# Changing a minibinder against a Brachyspira chemotaxis protein

The target is the Brachyspira protein annotated as "purine-binding chemotaxis protein regulation".

Target sequence: MSSATSNQILVFKINNELYGMDILKVQEILSFMAPTPIPNSPEYFKGIINLRGTIILVIDLRSRFHFDKPMDPENCVIVVVAIGNKKYGLVVDSVSDVLTINNENIQSEIDIHSGIDSRYINGLVKANEQMIILVDIDKVFLENELDSLTNKVNNSIVQ

Starting binder: NKTADELEAELMALFRKYLDRFKGSKKFPVFKVRFKIYLLREEMKGDEEAIKAMIRRKRKRFLKLIAKLEAEEAARNQ

Folding the sequences together gives this model.
Amino acid sequence: MSSATSNQILVFKINNELYGMDILKVQEILSFMAPTPIPNSPEYFKGIINLRGTIILVIDLRSRFHFDKPMDPENCVIVVVAIGNKKYGLVVDSVSDVLTINNENIQSEIDIHSGIDSRYINGLVKANEQMIILVDIDKVFLENELDSLTNKVNNSIVQ
Amino acid sequence: NKTADELEAELMALFRKYLDRFKGSKKFPVFKVRFKIYLLREEMKGDEEAIKAMIRRKRKRFLKLIAKLEAEEAARNQ
């Protein structure tokens, strides 16, 4: 058997653009599951879900990338990822595939003219005639942002 | 009698067989991605019999998904 973890990415879509993240960060793919909203939360924080007894914070990655899109059962998917020692649900438009990429084919010097913060962009790769924007999911959110959301959830549940 | 690699290849051929017909389905890509994630995890454990059992379960579930999509397609064409 080949190494199952080497250079593999989850390919997903936000607003007609293809993105990739390290498959090792991905815990599972959920069908639409309406989060329970938390009052006075940032717009990108859609609330919480209960996944087999574990409370998962649901964050709309599309909103983080500055796209205002509704939580539509037919047009969004929740990707459960591990960031640090915690799990989060990331809302994306769709998932496409798991691909093996070659690091030699990553173009890190591409000028990306968009509202997407280049801080978390690892580069571009071409697969099947399509360009895939590689993101480091650990860098999309600052630790203090995630801590703030956790505190809002804890305060809401206690109340 | 088939190896895990042979079973995987057969399931991938099934995915390819239905890809063009159901490329507009929102459930087909999710199933394919889920399968690839589960396969990766089972391959990391290295238990060939467990890998084979998982692939057989996913094949059965895939055929159920295809039957559902075919029924939906038939309803639209009525």

The structures and binding effects described here are all model predictions, so experiments might show something different.

## L40E

The first candidate replaces L40, which sits on the binder's second helix and rests against target I23, with glutamate. The change is predicted to diminish binding sharply, and the starting design remains the baseline. The candidate cannot be placed on the target with confidence. A likely reason is that a carboxylate beside isoleucine loses contact with water and gains no polar partner in return.

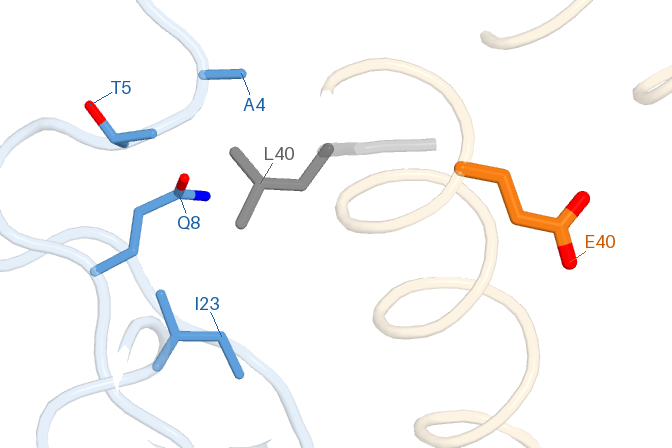
L40E is overlaid on the baseline pose near target Q8 and I23, with the old side chain gray, the new one orange and target residues blue. Only one of the repeated predictions is pictured each time, with dashes for its possible hydrogen bonds; some don't hold up in repeat predictions, and the text doesn't count them.

## P29I

Binder P29, also on helix 2, only grazes target V95 and S96. Changing it to isoleucine is predicted to be harmless but no real help, so it is not kept. The isoleucine settles against target S96, while other contacts come and go along the helix. These small shifts appear to cancel out.

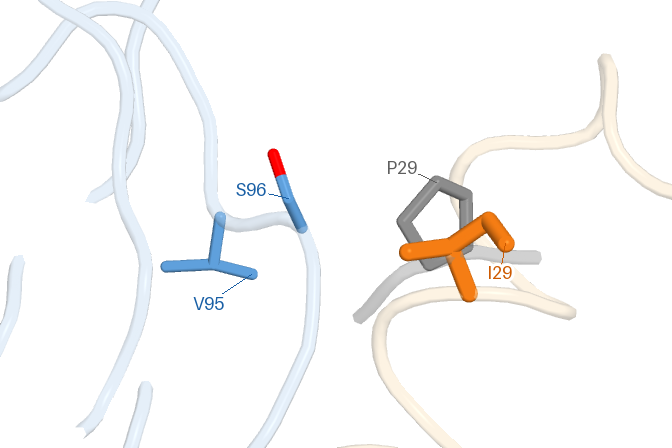
P29I is shown beside target V95 and S96.

## P29W + I51L

The same proline, at the edge of target V95 and S96, becomes tryptophan. Binder I51, on helix 3 with no lasting target contact, becomes leucine. The pair is computed to be unfavorable and is dropped. No reliable bound arrangement emerges. The bulky indole may be hard to accommodate, although an effect of I51L on the binder's own fold cannot be excluded.

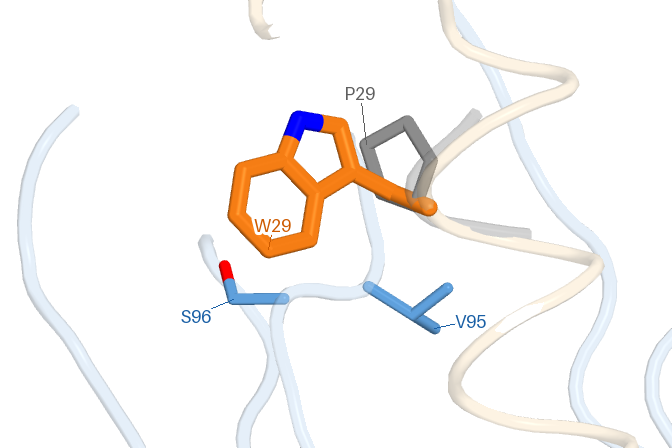
P29W appears with target V95 and S96.

## K26E + V33A + E43K

All of these changes fall on helix 2. Binder K26 touches target E74, binder V33 nestles among target L10, I29, V95 and D97, and binder E43 meets target M1. Together they are predicted to be very harmful, and the baseline stands. The modelled complex is too uncertain to inspect. Alanine probably underfills the valine's largely hydrophobic site, and the new glutamate could repel target E74, but the effects cannot be separated.

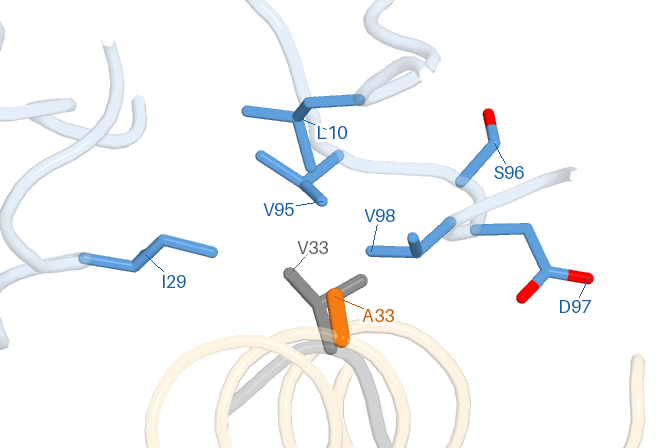
V33A is shown among target L10, I29, V95 and D97.

## R34Y

Binder R34, on helix 2, lies against target I29 and hydrogen-bonds to its backbone. Tyrosine here is computed to be strongly unfavorable, so arginine stays. The candidate finds no dependable position on the target. Arginine carries hydrogen-bond donors on a long, flexible arm, and a rigid phenol ring probably cannot reach the backbone in the same way.

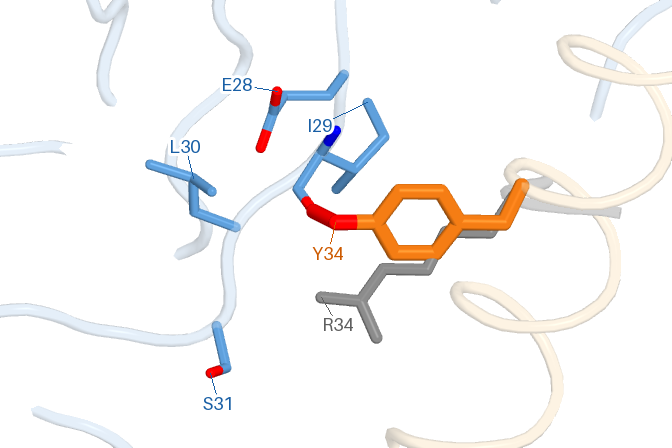
R34Y is drawn alongside target E28, I29, L30 and S31.

## A4T + K26R + L40S

Binder A4, on helix 1, has no steady partner, while K26 and L40 touch target E74 and I23, respectively. Changing them to threonine, arginine and serine is predicted to diminish binding, and none is retained.

Binder T4 still makes no lasting contact. R26 keeps touching target E74 and adds a hydrogen bond to the backbone of target D93, while S40 bonds to target Q8 but leaves I23. New hydrogen bonds must compete with water, so they may not repay the lost hydrophobic contact.

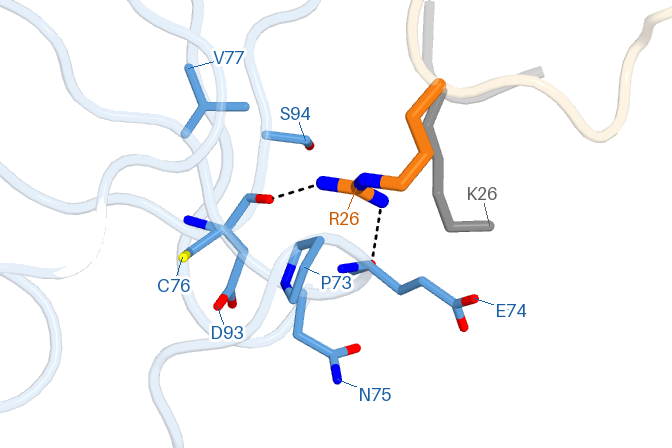
K26R is shown near target E74, C76 and D93.

## P29F + V30I

Binder P29 brushes target V95 and S96, and its helix 2 neighbor V30 only just reaches target I29, V77 and V95. Enlarging them to phenylalanine and isoleucine is predicted to boost binding, and this candidate becomes the baseline.

Binder F29 now rests on target S96, and I30 fits against target I29 and V77, although binder R41 loses some packing against target Q27. Filling loose space with nonpolar atoms is a plausible source of the gain, but this pair alone cannot show which change matters more.

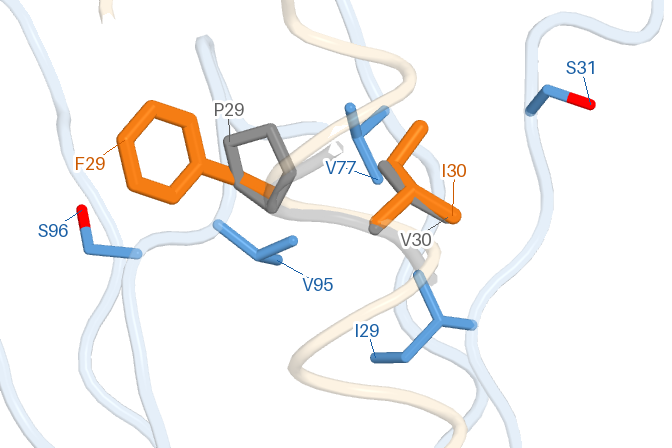
P29F and V30I are shown with target I29, S31, V77, V95 and S96.

## F29I + K32N + R41M

Along helix 2, binder F29 contacts target S96, K32 forms a salt bridge with target D97, and R41 hydrogen-bonds to the backbone of target V26 and Q27. Substituting isoleucine, asparagine and methionine is predicted to be very harmful, leaving the baseline as it is.

The new isoleucine still meets target S96, but binder N32 has no steady partner and M41 merely leans on target Q27. Binder I30 also loses target I29. The missing salt bridge and backbone bonds are the likeliest causes, since asparagine has no charge and the methionine side chain has no donor.

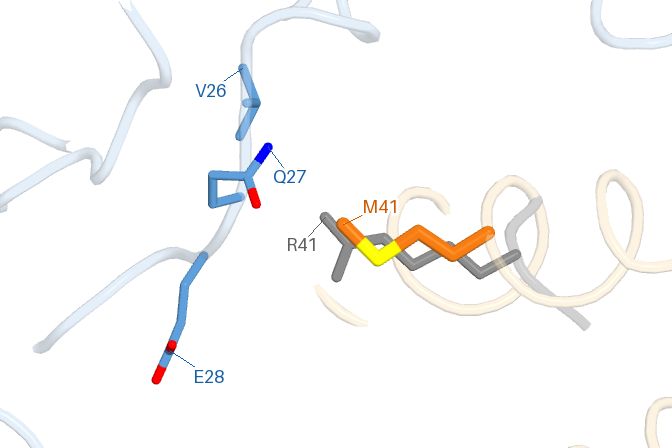
R41M appears next to target V26, Q27 and E28.

## K26G + F29W

Binder K26, which touches target N75 in this baseline, becomes glycine, and F29, against target S96, becomes tryptophan. The result is computed to be highly unfavorable and is set aside. There is no trustworthy complex to read contacts from. Glycine may loosen the helix, and tryptophan at 29 again comes under suspicion for its size, though neither is tested alone.

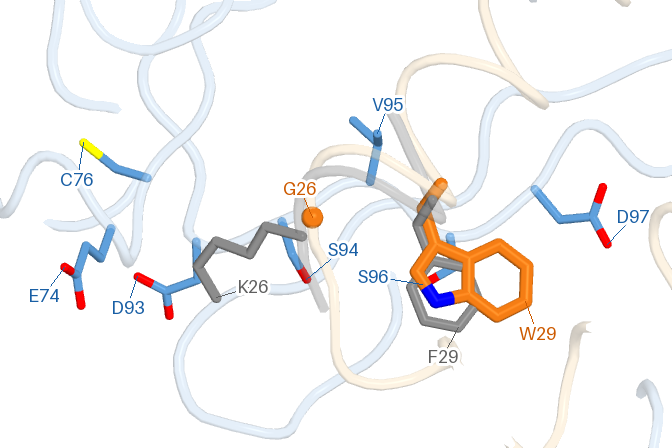
K26G and F29W are drawn with target E74, C76 and the stretch from D93 to D97.

## K26M + R34V

Here binder K26, beside target N75, becomes methionine, and R34, bonded to the backbone of target I29, becomes valine. This combination is predicted to diminish binding greatly and is not kept. Its placement on the target is uncertain. A valine side chain cannot hydrogen-bond, so the result agrees with R34Y in suggesting that the arginine's bond matters, though K26M may contribute.

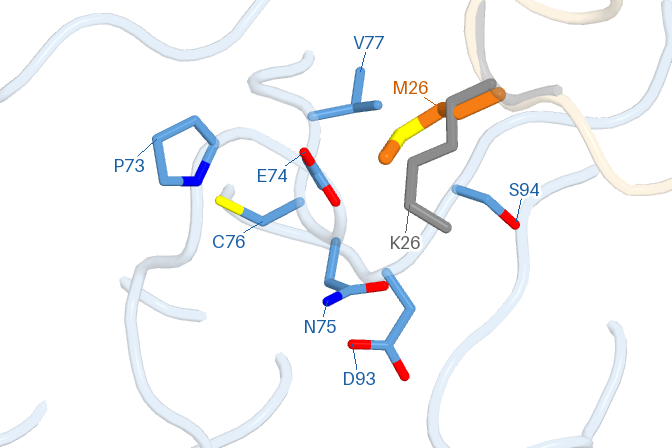
K26M is shown by target P73, E74, N75, C76 and V77.

## K32R + R34Y

Binder K32, the salt-bridge partner of target D97, becomes arginine, while R34, at target I29, again becomes tyrosine. The pair is computed to be strongly unfavorable, and the baseline holds. Once more the binder cannot be positioned reliably. R34Y produces a similar result on its own, so little can be learned about arginine at 32.

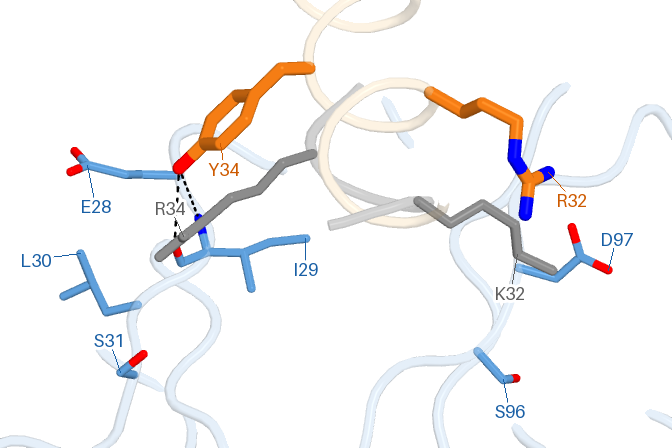
K32R and R34Y appear with target E28 through S31, S96 and D97.

## R41Q

Glutamine replaces binder R41, which hydrogen-bonds to the backbone of target V26 and Q27. The change is predicted to be harmful, so arginine is retained. Binder Q41 keeps the bond to target Q27 but loses the one to V26, and binder F29 slips off target S96. The shorter amide probably cannot span this backbone as arginine's guanidinium group does.

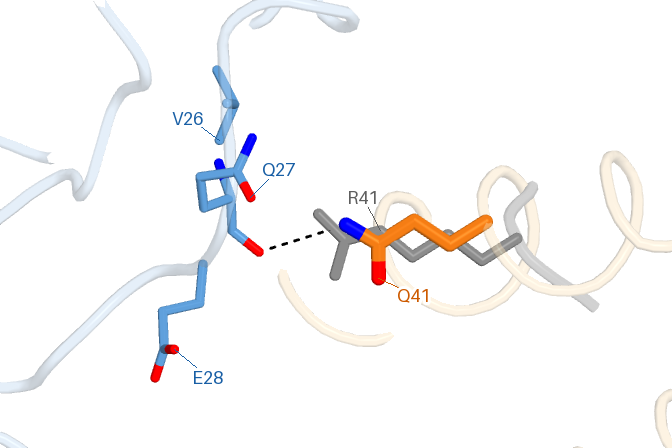
R41Q is shown with target V26, Q27 and E28.

## L40F

Binder L40, resting against target I23, becomes phenylalanine. This change is predicted to be helpful and joins P29F and V30I in the baseline. The ring keeps target I23 and extends to target Q8 and L24, while binder R41 regains its packing against target Q27. The patch seems to have room for more nonpolar surface than leucine supplies, which also fits the poor showing of glutamate.

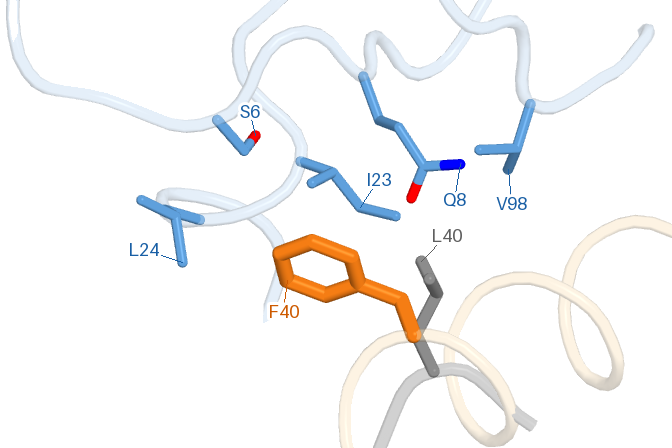
L40F is drawn among target S6, Q8, I23, L24 and V98.

## F29L + K36I

Binder F29, on target S96, becomes leucine, and K36 becomes isoleucine. That helix 2 lysine forms a salt bridge with target D97, and both lies against target V98 and bonds to its backbone. The changes are predicted to diminish binding severely and are discarded.

Binder I36 retains only the packing against target V98, and L29 scarcely reaches the target. Binder V33, F40 and R41 also lose contacts. Removal of the lysine's charged tip is the likeliest cause, as isoleucine can stand in only for its hydrocarbon stem.

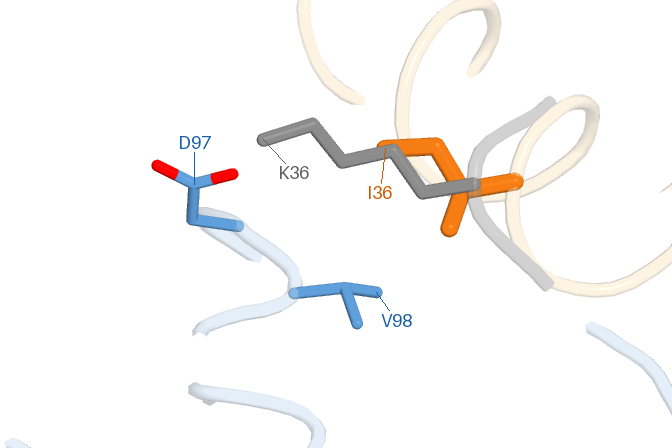
K36I is shown beside target D97 and V98.

## F29N

Binder F29, against target S96, now changes alone to the small, polar asparagine. The effect is computed to be roughly neutral, and phenylalanine stays in the baseline. Binder N29 only skims target V95 and S96, K32 gains a bond to the backbone of target S96, and F40 loses target Q8. The ring at 29 thus looks dispensable, which hints that V30I drives the earlier gain and K36I the preceding loss.

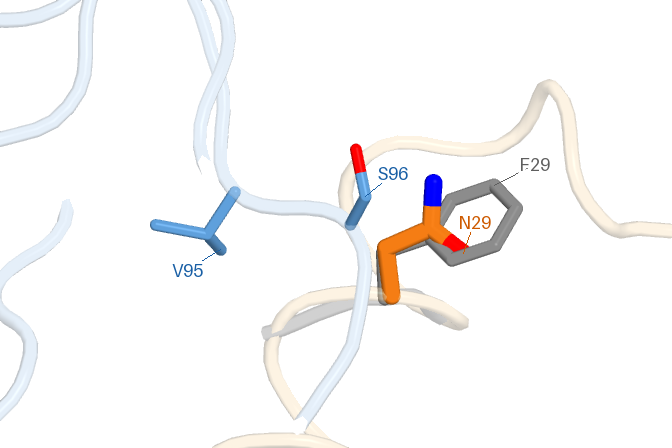
F29N appears beside target V95 and S96.

## F29M + R34I + F40Y

Binder F29 touches target S96, R34 bonds to the backbone of target I29, and F40 covers target Q8, I23 and L24. Replacing them with methionine, isoleucine and tyrosine is computed to be unfavorable, so the baseline is unchanged.

Binder M29 keeps target S96, I34 touches target I29 without the hydrogen bond, and Y40 no longer reaches target L24. Among other shifts, binder K36 loses its bond to the backbone of target V98. Either the missing backbone bonds or a poorer fit of the more polar ring could account for the decline.

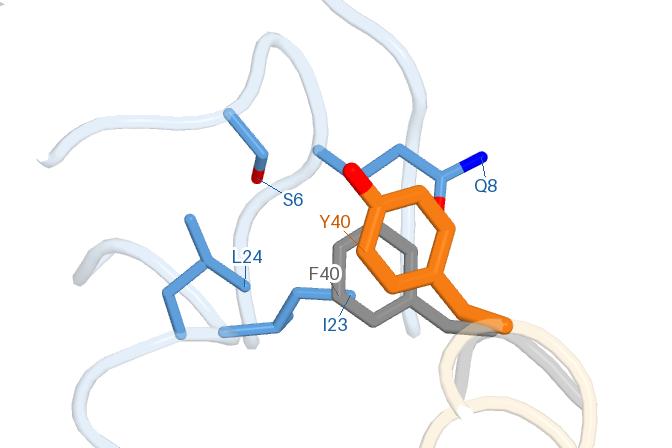
F40Y is shown with target S6, Q8, I23 and L24.

## I30W + F40A

Binder I30, which contacts target I29 in this baseline, grows to tryptophan, while F40, over target Q8, I23 and L24, shrinks to alanine. The exchange is predicted to be harmful and is not adopted.

Binder W30 spreads across target I29, L30, S31 and V77, but A40 reaches only target I23. Binder K36 also loses its salt bridge and backbone bond. The large ring may shift the helix, or the small alanine may leave it poorly supported. Either way, a change can disturb contacts some distance away.

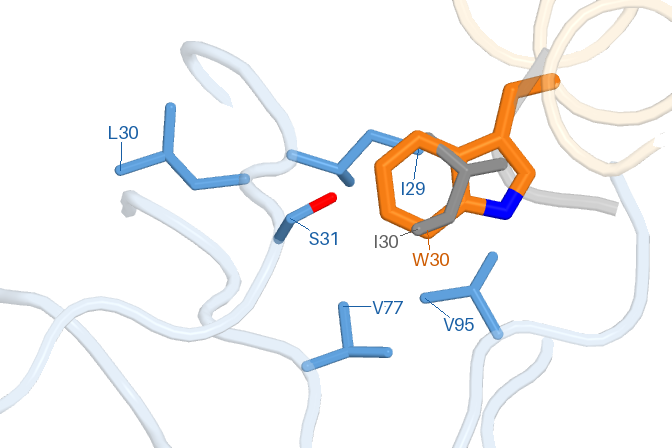
I30W is drawn against target I29, L30, S31, V77 and V95.

## K26S + E43K + E73Q

In the current baseline, binder K26 hydrogen-bonds to the backbone of target P73 and C76, while binder E43 on helix 2 and E73 on helix 3 have no steady partners. Changing them to serine, lysine and glutamine is predicted to boost binding, and all are carried forward.

Binder S26 only brushes target V77, and K43 and Q73 make no lasting contact. Binder K32 gains a bond to the backbone of target S96, while R41 loses packing against target Q27. These contacts do not clearly explain the gain, and no single change can take the credit.

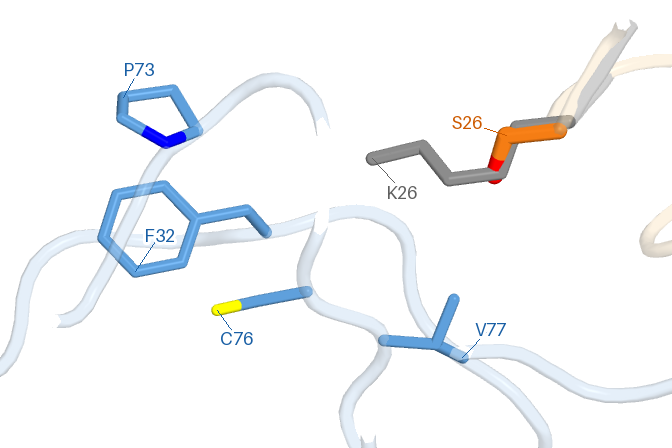
K26S is shown near target F32, P73, C76 and V77.

## V33W

Tryptophan replaces binder V33, which is tucked among target L10, I29, V95 and D97. The change is computed to be strongly unfavorable, and valine stays. No convincing complex is modelled, probably because the indole is too large for this enclosed site. Together with the candidate containing V33A, this suggests a narrow preference for size.

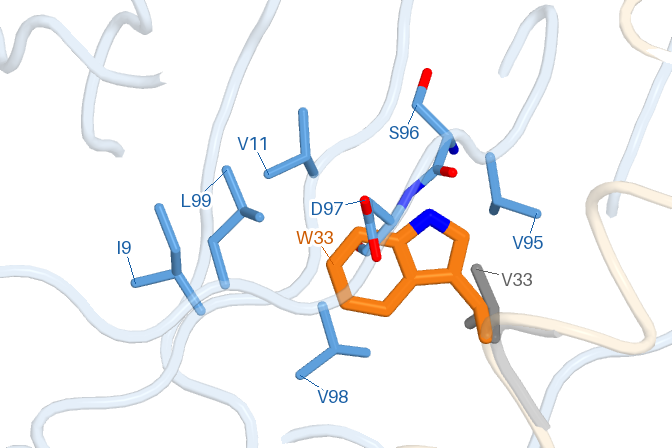
V33W is overlaid on the baseline pose near target I9, V11 and V95 through L99.

## What the predictions favor for this target

The best design carries K26S + P29F + V30I + L40F + E43K + E73Q. It is predicted to bind far better than the starting design, and its interface is modelled with confidence.

Final binder: NKTADELEAELMALFRKYLDRFKGSSKFFIFKVRFKIYLFREKMKGDEEAIKAMIRRKRKRFLKLIAKLEAEQAARNQ

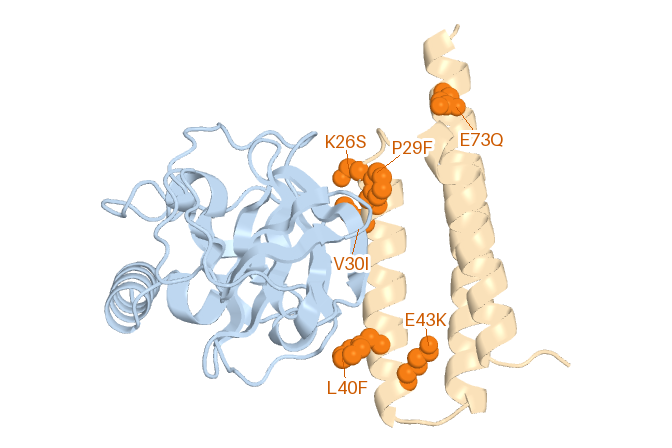
The final complex shows the target in pale blue and the binder in pale orange, with side chains that differ from the start as orange spheres.

The predictions favor a binder whose second helix presents a closely fitted hydrophobic face. A compact valine at 33 sits among target L10, I29 and V95, isoleucine at 30 reaches target I29 and V77, and phenylalanine at 40 covers target Q8, I23 and L24. Binder I37 lies between target I23 and I29, though no candidate tests it.

Alongside that face, they favor long, positively charged side chains. Binder K32 and K36 pair with target D97 and bond to the neighboring backbone, R34 bonds to the backbone of target I29, and R41 to that of target V26 and Q27. Single changes support the arginines, whereas the case for the lysines rests on combinations. Binder position 29 is more tolerant, and position 26 does not need its lysine.

The predictions argue against glutamate at 40, tryptophan at 33, and trading the charged hydrogen-bond donors for side chains that only pack. With less certainty, because other changes accompany them, they also disfavor small residues at 40, alanine at 33 and tryptophan at 29.